# Substitutions in a nanobody against UPF0235 protein GKC10_00965

The nanobody covered a surface near the C-terminus of its target, UPF0235 protein GKC10_00965 from Methanomicrobia. This surface comprised a helix bearing both arginines and hydrophobic side chains, the short tail after it, and a neighbouring patch. All structures and binding changes described here were predicted by computation, and none was observed experimentally.

Target sequence: MKQDIRDAVEDHPDGVTIRFEVVPGSARLLLPSGFNPWRRSMEAKLTERAEHGRANRQLVEETARVLGISASQVEVMSGHKSSRKVLLARGLDVDRAVRMLYAGQGP

Starting nanobody: EVQLVESGGGLVQPGGSLRLSCVGSGRTLSTSSLGWYRQAPGQEPEFLARIERDGSTFYADSVKGRFTISRDLAKSTVYLQMDYLKPEDTAVYYCNAVNLAVLESAWGQGTQVTVSS

Predicted starting complex, target first:
């Protein structure tokens, strides 16, 4: 599924957007945890529950960490109350975002 | 596929410097994006620096101005020069290679850096 990660990432004037499908309340934090070819979305498993915006905050923070940018550069653009979300990550282009996502959470 | 081996870690006093090396084998590094990360105990891995195939570099804000990534493609080696080291730089340091042409991401085994009085 790694080759399909690019399909979830689109150019944006301020940086990139990333389509996500998230599973909150998981046993482990995994970002990326896979790719959904039908929705052309990156999968992520979050440990926070989907209440009081906690899963969204975790998604933003972990996305920033994986991309090597500040959490202030990342926001949920759409899908605040949905498992299908679009995030905006500012200050990088598609190629850099894809390379950072292929490196993933680290070793 | 590529194999990566880090070296150059050790114990250093605050304010000191170290140069880490990462030697690649099995595939040329000229076609890869090369990076350095670190992980302290109980923490998530942290991106530090990356040098792209075209030679351009970028750094995490936490190390900008103190750390420098470079490479010697003839020696199949990527380096991380670390200056003005602080106790919070204590971690295991890992190098990474990403080659999108073959959809490969590889990691070394890590080298320990300890910054302590």
């Amino acid at each position: 599924m790694k080759q399909d990660i690019r399909d979830a990432v689109e150019d944006h004037p301020d940086g990139v957007t990333i389509r996500f499908e998230v599973v909150p309340g998981s046993a482990r934090l995994l970002l990326p945890s896979g790719f959904n070819p039908w929705r052309r979305s990156m999968e992520a498993k979050l440990t926070e529950r989907a209440e009081h915006g906690r899963a969204n905050r975790q998604l933003v923070e972990e996305t920033a960490r994986v991309l090597g940018i500040s959490a202030s550069q990342v926001e949920v653009m759409s899908g605040h109350k949905s498992s299908r979300k679009v995030l905006l990550a500012r200050g990088l282009d598609v190629d850099r975002a894809v390379r950072m996502l292929y490196a993933g959470q680290g070793p | 596929e590529v194999q990566l081996v880090e070296s150059g870690g050790g114990l250093v006093q605050p304010g000191g410097s170290l140069r880490l090396s990462c030697v690649g084998s099995g595939r040329t590094l000229s076609t890869s994006s090369l990076g350095w990360y670190r992980q302290a105990p109980g923490q998530e891995p942290e991106f530090l620096a990356r040098i792209e195939r075209d030679g351009s570099t970028f750094y995490a804000d936490s190390v900008k101005g103190r750390f420098t990534i470079s490479r010697d493609l003839a020696k199949s080696t990527v380096y991380l020069q670390m200056d003005y080291l602080k106790p919070e730089d204590t971690a295991v340091y890992y190098c990474n290679a990403v080659n999108l042409a073959v959809l490969e991401s590889a990691w070394g085994q890590g080298t320990q850096v300890t910054v302590s009085s």

Residues are numbered sequentially along each chain, without an antibody numbering scheme. In the starting complex, the binder's CDR residues lay along the target helix at R96, V98, R99, M100, Y102 and A103. The binder's framework also took part: E44 formed a salt bridge with target R65, F47 rested on target G68 and M100, and P45, Y94 and W107 met the tail around target P107.

Each mutant was built from and compared with the template, the best design up to that point. All substitutions are in the binder.

## R50->F, F58->W, N96->M and S105->T

The mutant carrying R50->F, F58->W, N96->M and S105->T was predicted to bind far more weakly than the starting template. In CDR2, F50 leaned on target R99 and M100, where the arginine had made little contact, and W58 kept the contacts with target R96 and M100. In CDR3, M96 packed against target A103, while T105 hydrogen-bonded to target K2 and met Y102. Binder V98 lost contact with target A103, but these mostly added contacts did not explain so large a decline.

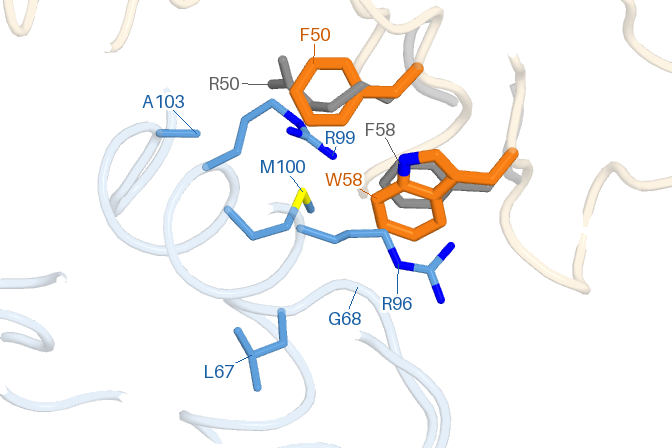
F58->W and R50->F near target R96, R99, M100 and A103, with old side chains in gray, new ones in orange and target residues in blue. In every panel, a dashed line is a polar contact in that particular model; the description keeps to bonds found in a majority of the models.

## F58->E

On its own, F58->E was predicted to weaken binding greatly. The phenylalanine had rested on target R96 and M100, whereas the mutant could not be placed reliably on the target. Glutamate might pair with an arginine, but it probably made a poor replacement for a broad nonpolar ring beside a methionine.

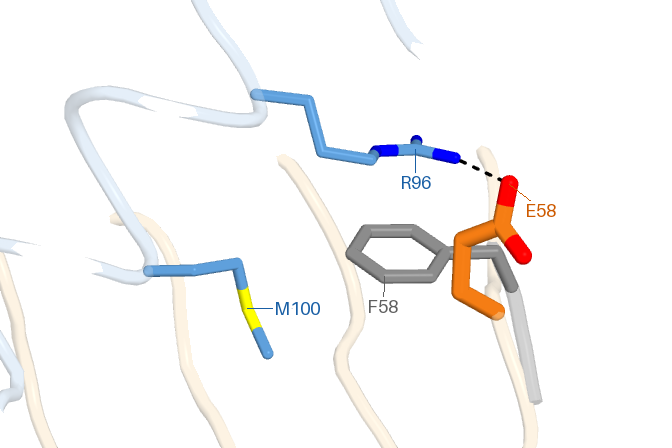
F58->E beside target R96 and M100.

## L100->M, A101->S and L103->P

Computed binding fell sharply with the CDR3 substitutions L100->M, A101->S and L103->P. In the template, L100 had touched target V98, R99 and Y102, L103 had touched Y102, and A101 had no consistent partner. The mutant's binding position was uncertain, so no new contacts were available to explain the result.

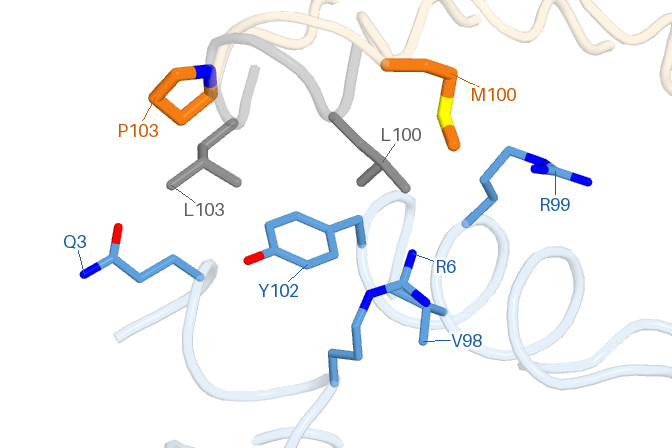
L100->M and L103->P, overlaid on the template's pose, near target V98, R99 and Y102.

## S33->G, N96->T and S105->K

Together, S33->G, N96->T and S105->K were expected to reduce affinity severely, and no dependable complex emerged. Glycine removed the CDR1 side chain that had lain against target R99. Binder N96 and S105 had only grazed the target, although a lysine at 105 may have brought positive charge too close to target K2. No single substitution could be blamed.

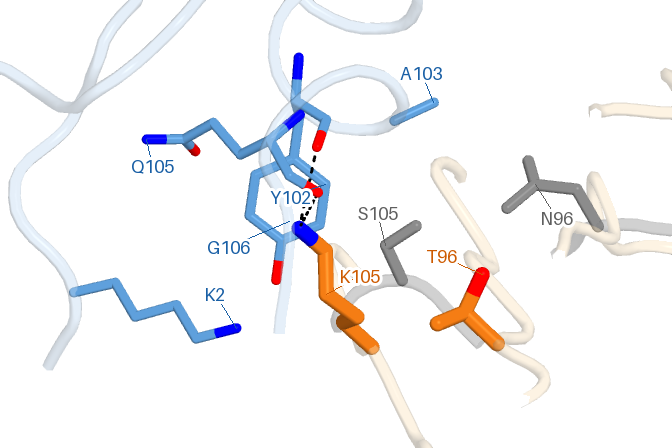
S105->K and N96->T near target K2, Y102 and A103.

## E52->K, F58->Y, N96->H and S105->N

The combination of E52->K, F58->Y, N96->H and S105->N was predicted to bind much more weakly, with no trustworthy binding geometry. Binder E52 had formed a salt bridge with target R99, so reversing its charge plausibly turned attraction into repulsion. The effects of adding a hydroxyl to the ring at 58 and of changing the two lightly engaged CDR3 residues could not be separated from this.

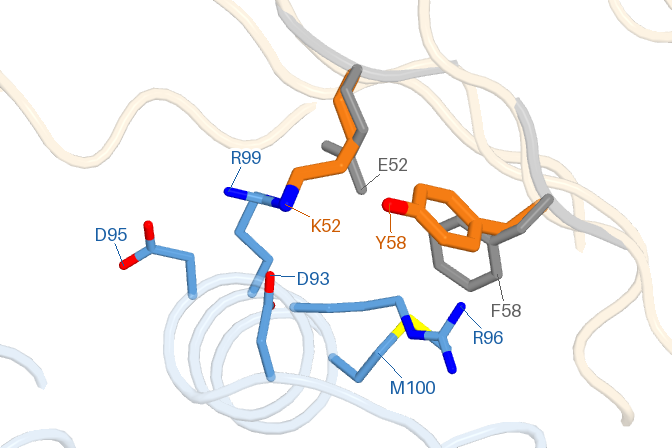
E52->K and F58->Y, superimposed on the template's pose, near target R96, R99 and M100.

## F58->L

Computed binding went down with F58->L. The leucine still touched target R96 but, unlike phenylalanine, did not reach target M100. Hydrophobic character alone therefore seemed insufficient, and a larger, flatter side chain appeared better able to span both residues.

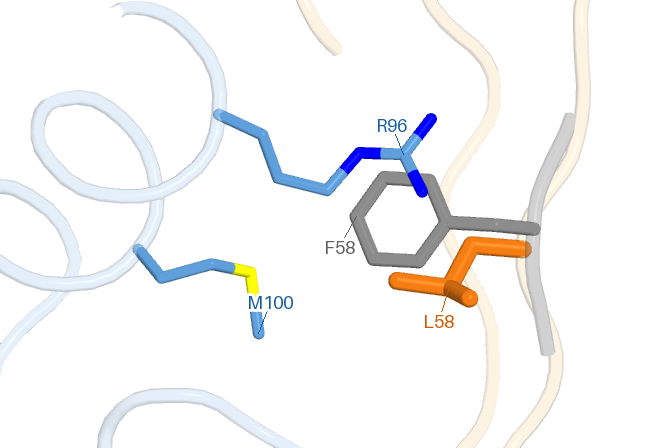
F58->L with target R96 and M100.

## S33->T, E52->F, N96->Y and L100->F

A large loss of affinity was predicted for S33->T, E52->F, N96->Y and L100->F, and the complex could not be modelled with confidence. Binder S33, E52 and L100 had all contacted target R99, and N96 had brushed target A103. Enlarging all four may have crowded the helix, while also removing the salt bridge from position 52.

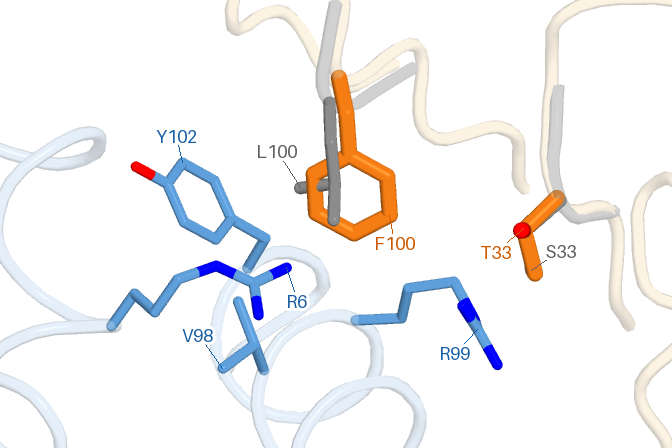
L100->F and S33->T, placed in the template's pose, near target V98, R99 and Y102.

## V98->E

The single substitution V98->E was expected to reduce affinity markedly. This CDR3 valine had sat against target R99 and A103, and without it no reliable arrangement was found. Despite the nearby arginine, a longer, charged side chain probably fitted poorly in a close nonpolar contact.

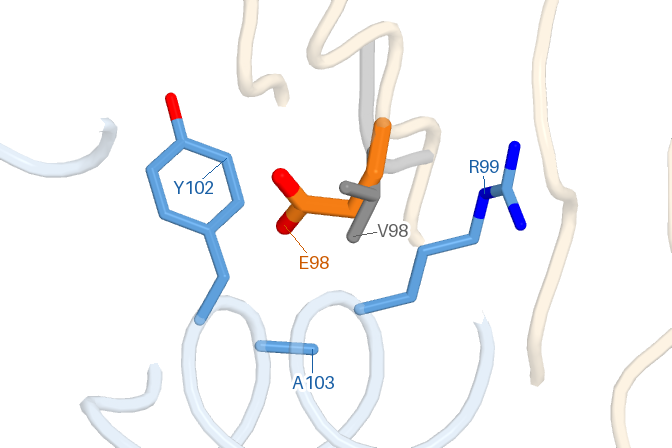
V98->E near target R99, Y102 and A103.

## N96->T, V98->P, L100->Y and L103->K

With N96->T, V98->P, L100->Y and L103->K, computed binding dropped steeply and the nanobody's placement became doubtful. The mutant replaced all three hydrophobic CDR3 residues that had covered target V98, R99, Y102 and A103. Altered loop shape, extra bulk or the new charge could each have contributed.

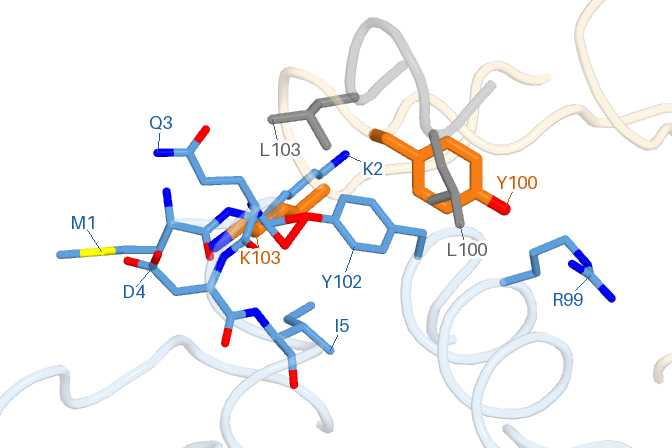
L100->Y and L103->K, overlaid on the template's pose, near target K2, R99 and Y102.

## F58->W, L100->R and L103->R

The mutant with F58->W, L100->R and L103->R was predicted to bind far more weakly, and its contacts could not be assigned reliably. Position 58 remained aromatic, but both leucines on target Y102 became charged. Arginines may have been ill suited to this partly hydrophobic patch, which already carried the positive charge of target R99.

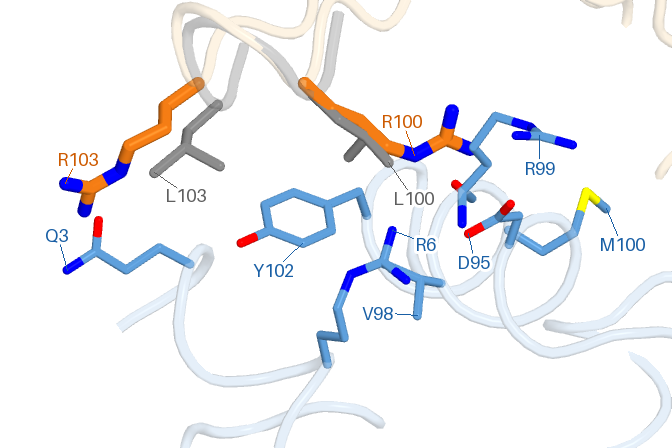
L100->R and L103->R, superimposed on the template's pose, near target R6, V98, R99 and Y102.

## E52->R, L100->K and L103->I

Introducing E52->R, L100->K and L103->I was predicted to weaken binding substantially, leaving no credible model of the complex. Two former partners of target R99 became positively charged, making repulsion a reasonable explanation. Any effect of reshaping binder L103, which had lain on target Y102, remained unknown.

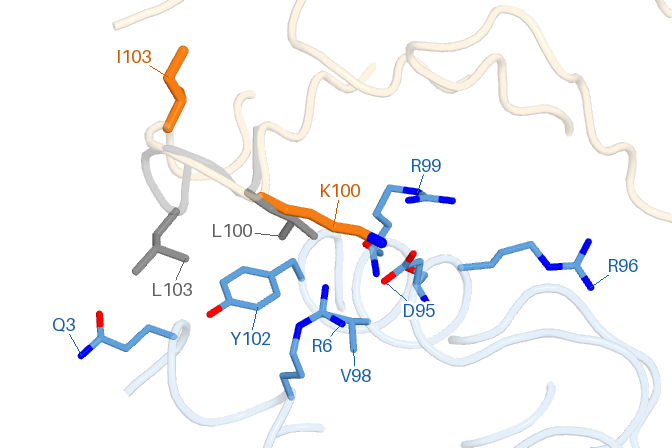
L100->K and L103->I, placed in the template's pose, near target R6, V98, R99 and Y102.

## V98->I

Computed binding declined heavily with V98->I, and the binding position was again uncertain. Isoleucine kept the nonpolar, branched character of the valine that had contacted target R99 and A103, adding just one carbon. Taken with V98->E, this suggested a site with little room for anything larger.

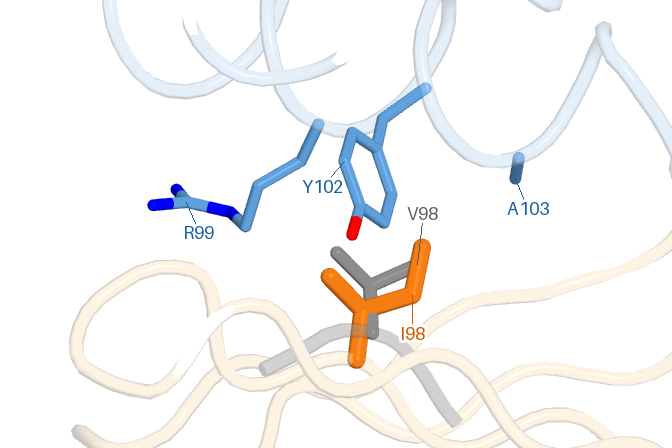
V98->I beside target R99, Y102 and A103.

## F58->W

Alone, F58->W left predicted binding essentially unchanged, and the starting template was kept. Tryptophan covered target R96 and M100 just as phenylalanine had, consistent with a preference for an aromatic ring. The declines in the two earlier mutants containing W58 thus probably involved their other substitutions.

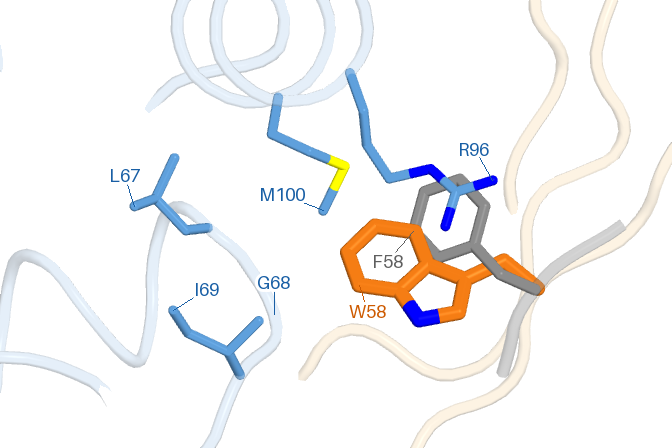
F58->W near target G68, R96 and M100.

## S32->Y, R50->V and L100->M

The mutant combining S32->Y, R50->V and L100->M was predicted to bind more tightly and became the new template. Binder Y32, like the serine before it, had no stable target contact. V50 settled against target R96 and R99, whereas R50 had only skimmed target M100 and A103. Binder M100 kept the contacts with target V98 and Y102 but not R99.

Elsewhere, binder S33 gained hydrogen bonds to target R99, binder E52 shifted its salt bridge from target R99 to R96, and binder V98 left target A103. Replacing R50 with a small neutral residue may have made room for the target's arginines and relieved repulsion, although its contribution was not isolated.

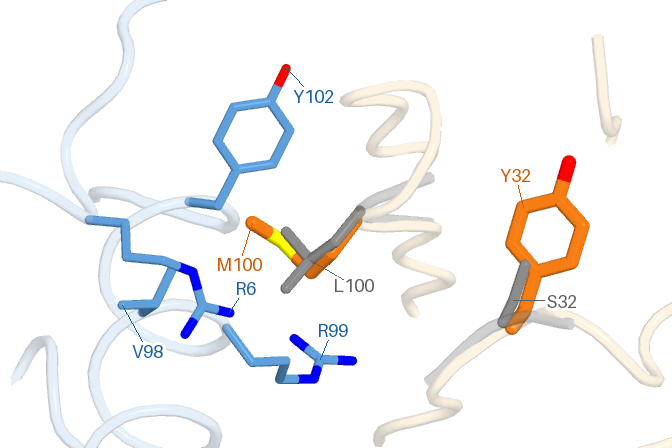
L100->M and S32->Y, with target V98, R99 and Y102.

## S105->N

Added to this template, S105->N was expected to enhance affinity and was carried forward. The serine had simply rested on target Y102. Asparagine kept that contact and added a hydrogen bond to the tyrosine's backbone, which probably accounted for the gain.

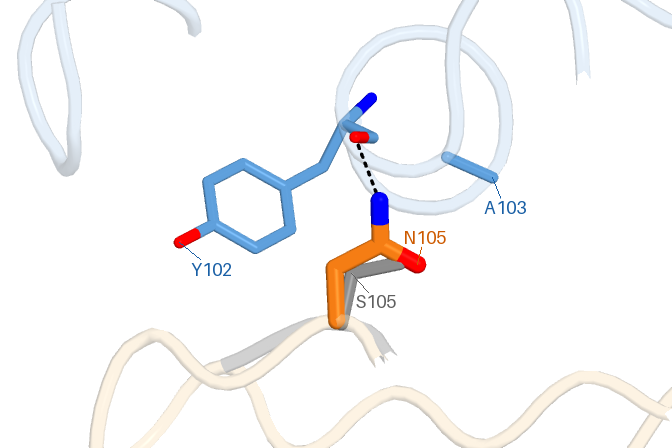
S105->N next to target Y102 and A103.

## S33->K

The substitution S33->K was predicted to weaken binding drastically and was not retained. The serine had fitted against target R99 and hydrogen-bonded to it, whereas the mutant gave no convincing complex. A long, positive side chain probably both crowded and repelled that arginine.

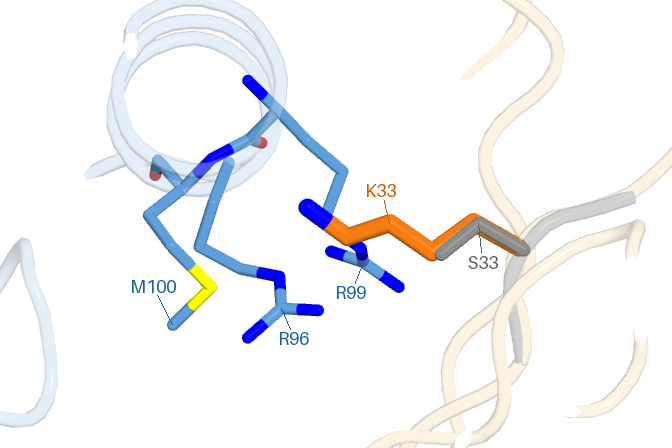
S33->K, overlaid on the template's pose, near target R96, R99 and M100.

## V50->A, A101->S, L103->P and N105->S

Computed binding went up with V50->A, A101->S, L103->P and N105->S, and all four were kept. Alanine at 50 made less contact with target R99, and position 101 still had no steady partner. P103 stayed on target Y102 but lacked the leucine's backbone hydrogen bond to it and its contact with target K2. The restored S105 gave up the asparagine's hydrogen bond, and binder E52 lost its salt bridge to target R96.

In exchange, binder F58 regained target M100, binder V98 reached target Y102, and binder M100 met target R99. Better overall packing may have outweighed the lost polar contacts, though no one substitution could be credited. L100->M, A101->S and L103->P had fared poorly together in the starting design, so their effect appeared to depend on the changes at 32 or 50.

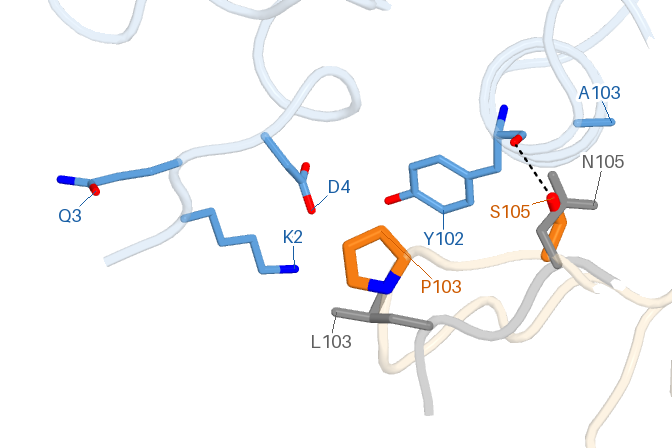
L103->P and N105->S near target K2, Y102 and A103.

## The final design and the target's preferences

This last mutant was the best overall and was predicted to bind far more tightly than the starting nanobody, with a confidently modelled interface. Its net substitutions were S32->Y, R50->A, L100->M, A101->S and L103->P.

Final nanobody: EVQLVESGGGLVQPGGSLRLSCVGSGRTLSTYSLGWYRQAPGQEPEFLAAIERDGSTFYADSVKGRFTISRDLAKSTVYLQMDYLKPEDTAVYYCNAVNMSVPESAWGQGTQVTVSS

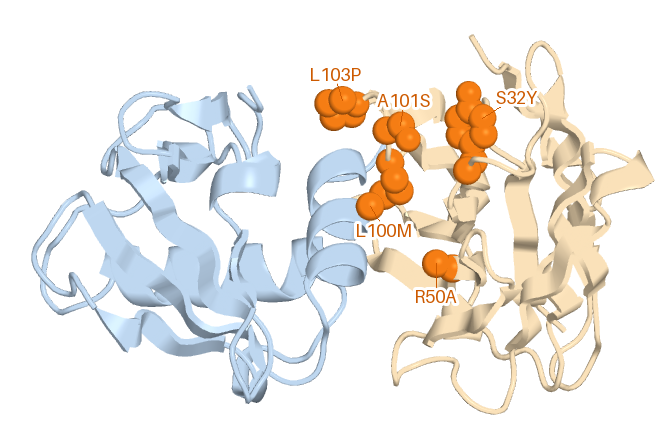
The whole final complex, with the target in pale blue, the binder in pale orange and side chains that differ from the start as orange spheres.

The predictions favored small neutral residues around target R99: S33 and N96 in the binder hydrogen-bonded to it, and position 50 was valine or alanine in every improved design. They also favored an aromatic residue at binder position 58 to span target R96 and M100, valine at 98, and nonpolar cover for target Y102, supplied finally by binder M100 and P103. Asparagine at 105 helped in one template but was dispensable. Binder E44, P45, F47, Y94 and W107, which held target R65, G68, M100 and the tail, were never varied.

The predictions argued against larger side chains at binder position 98, glutamate or leucine at 58, and lysine at 33. Positive charges at 52, 100, 103 or 105 also accompanied large computed losses, although only in combination with other substitutions. Overall, a close, largely uncharged fit to the helix appeared to matter more than accumulating contacts.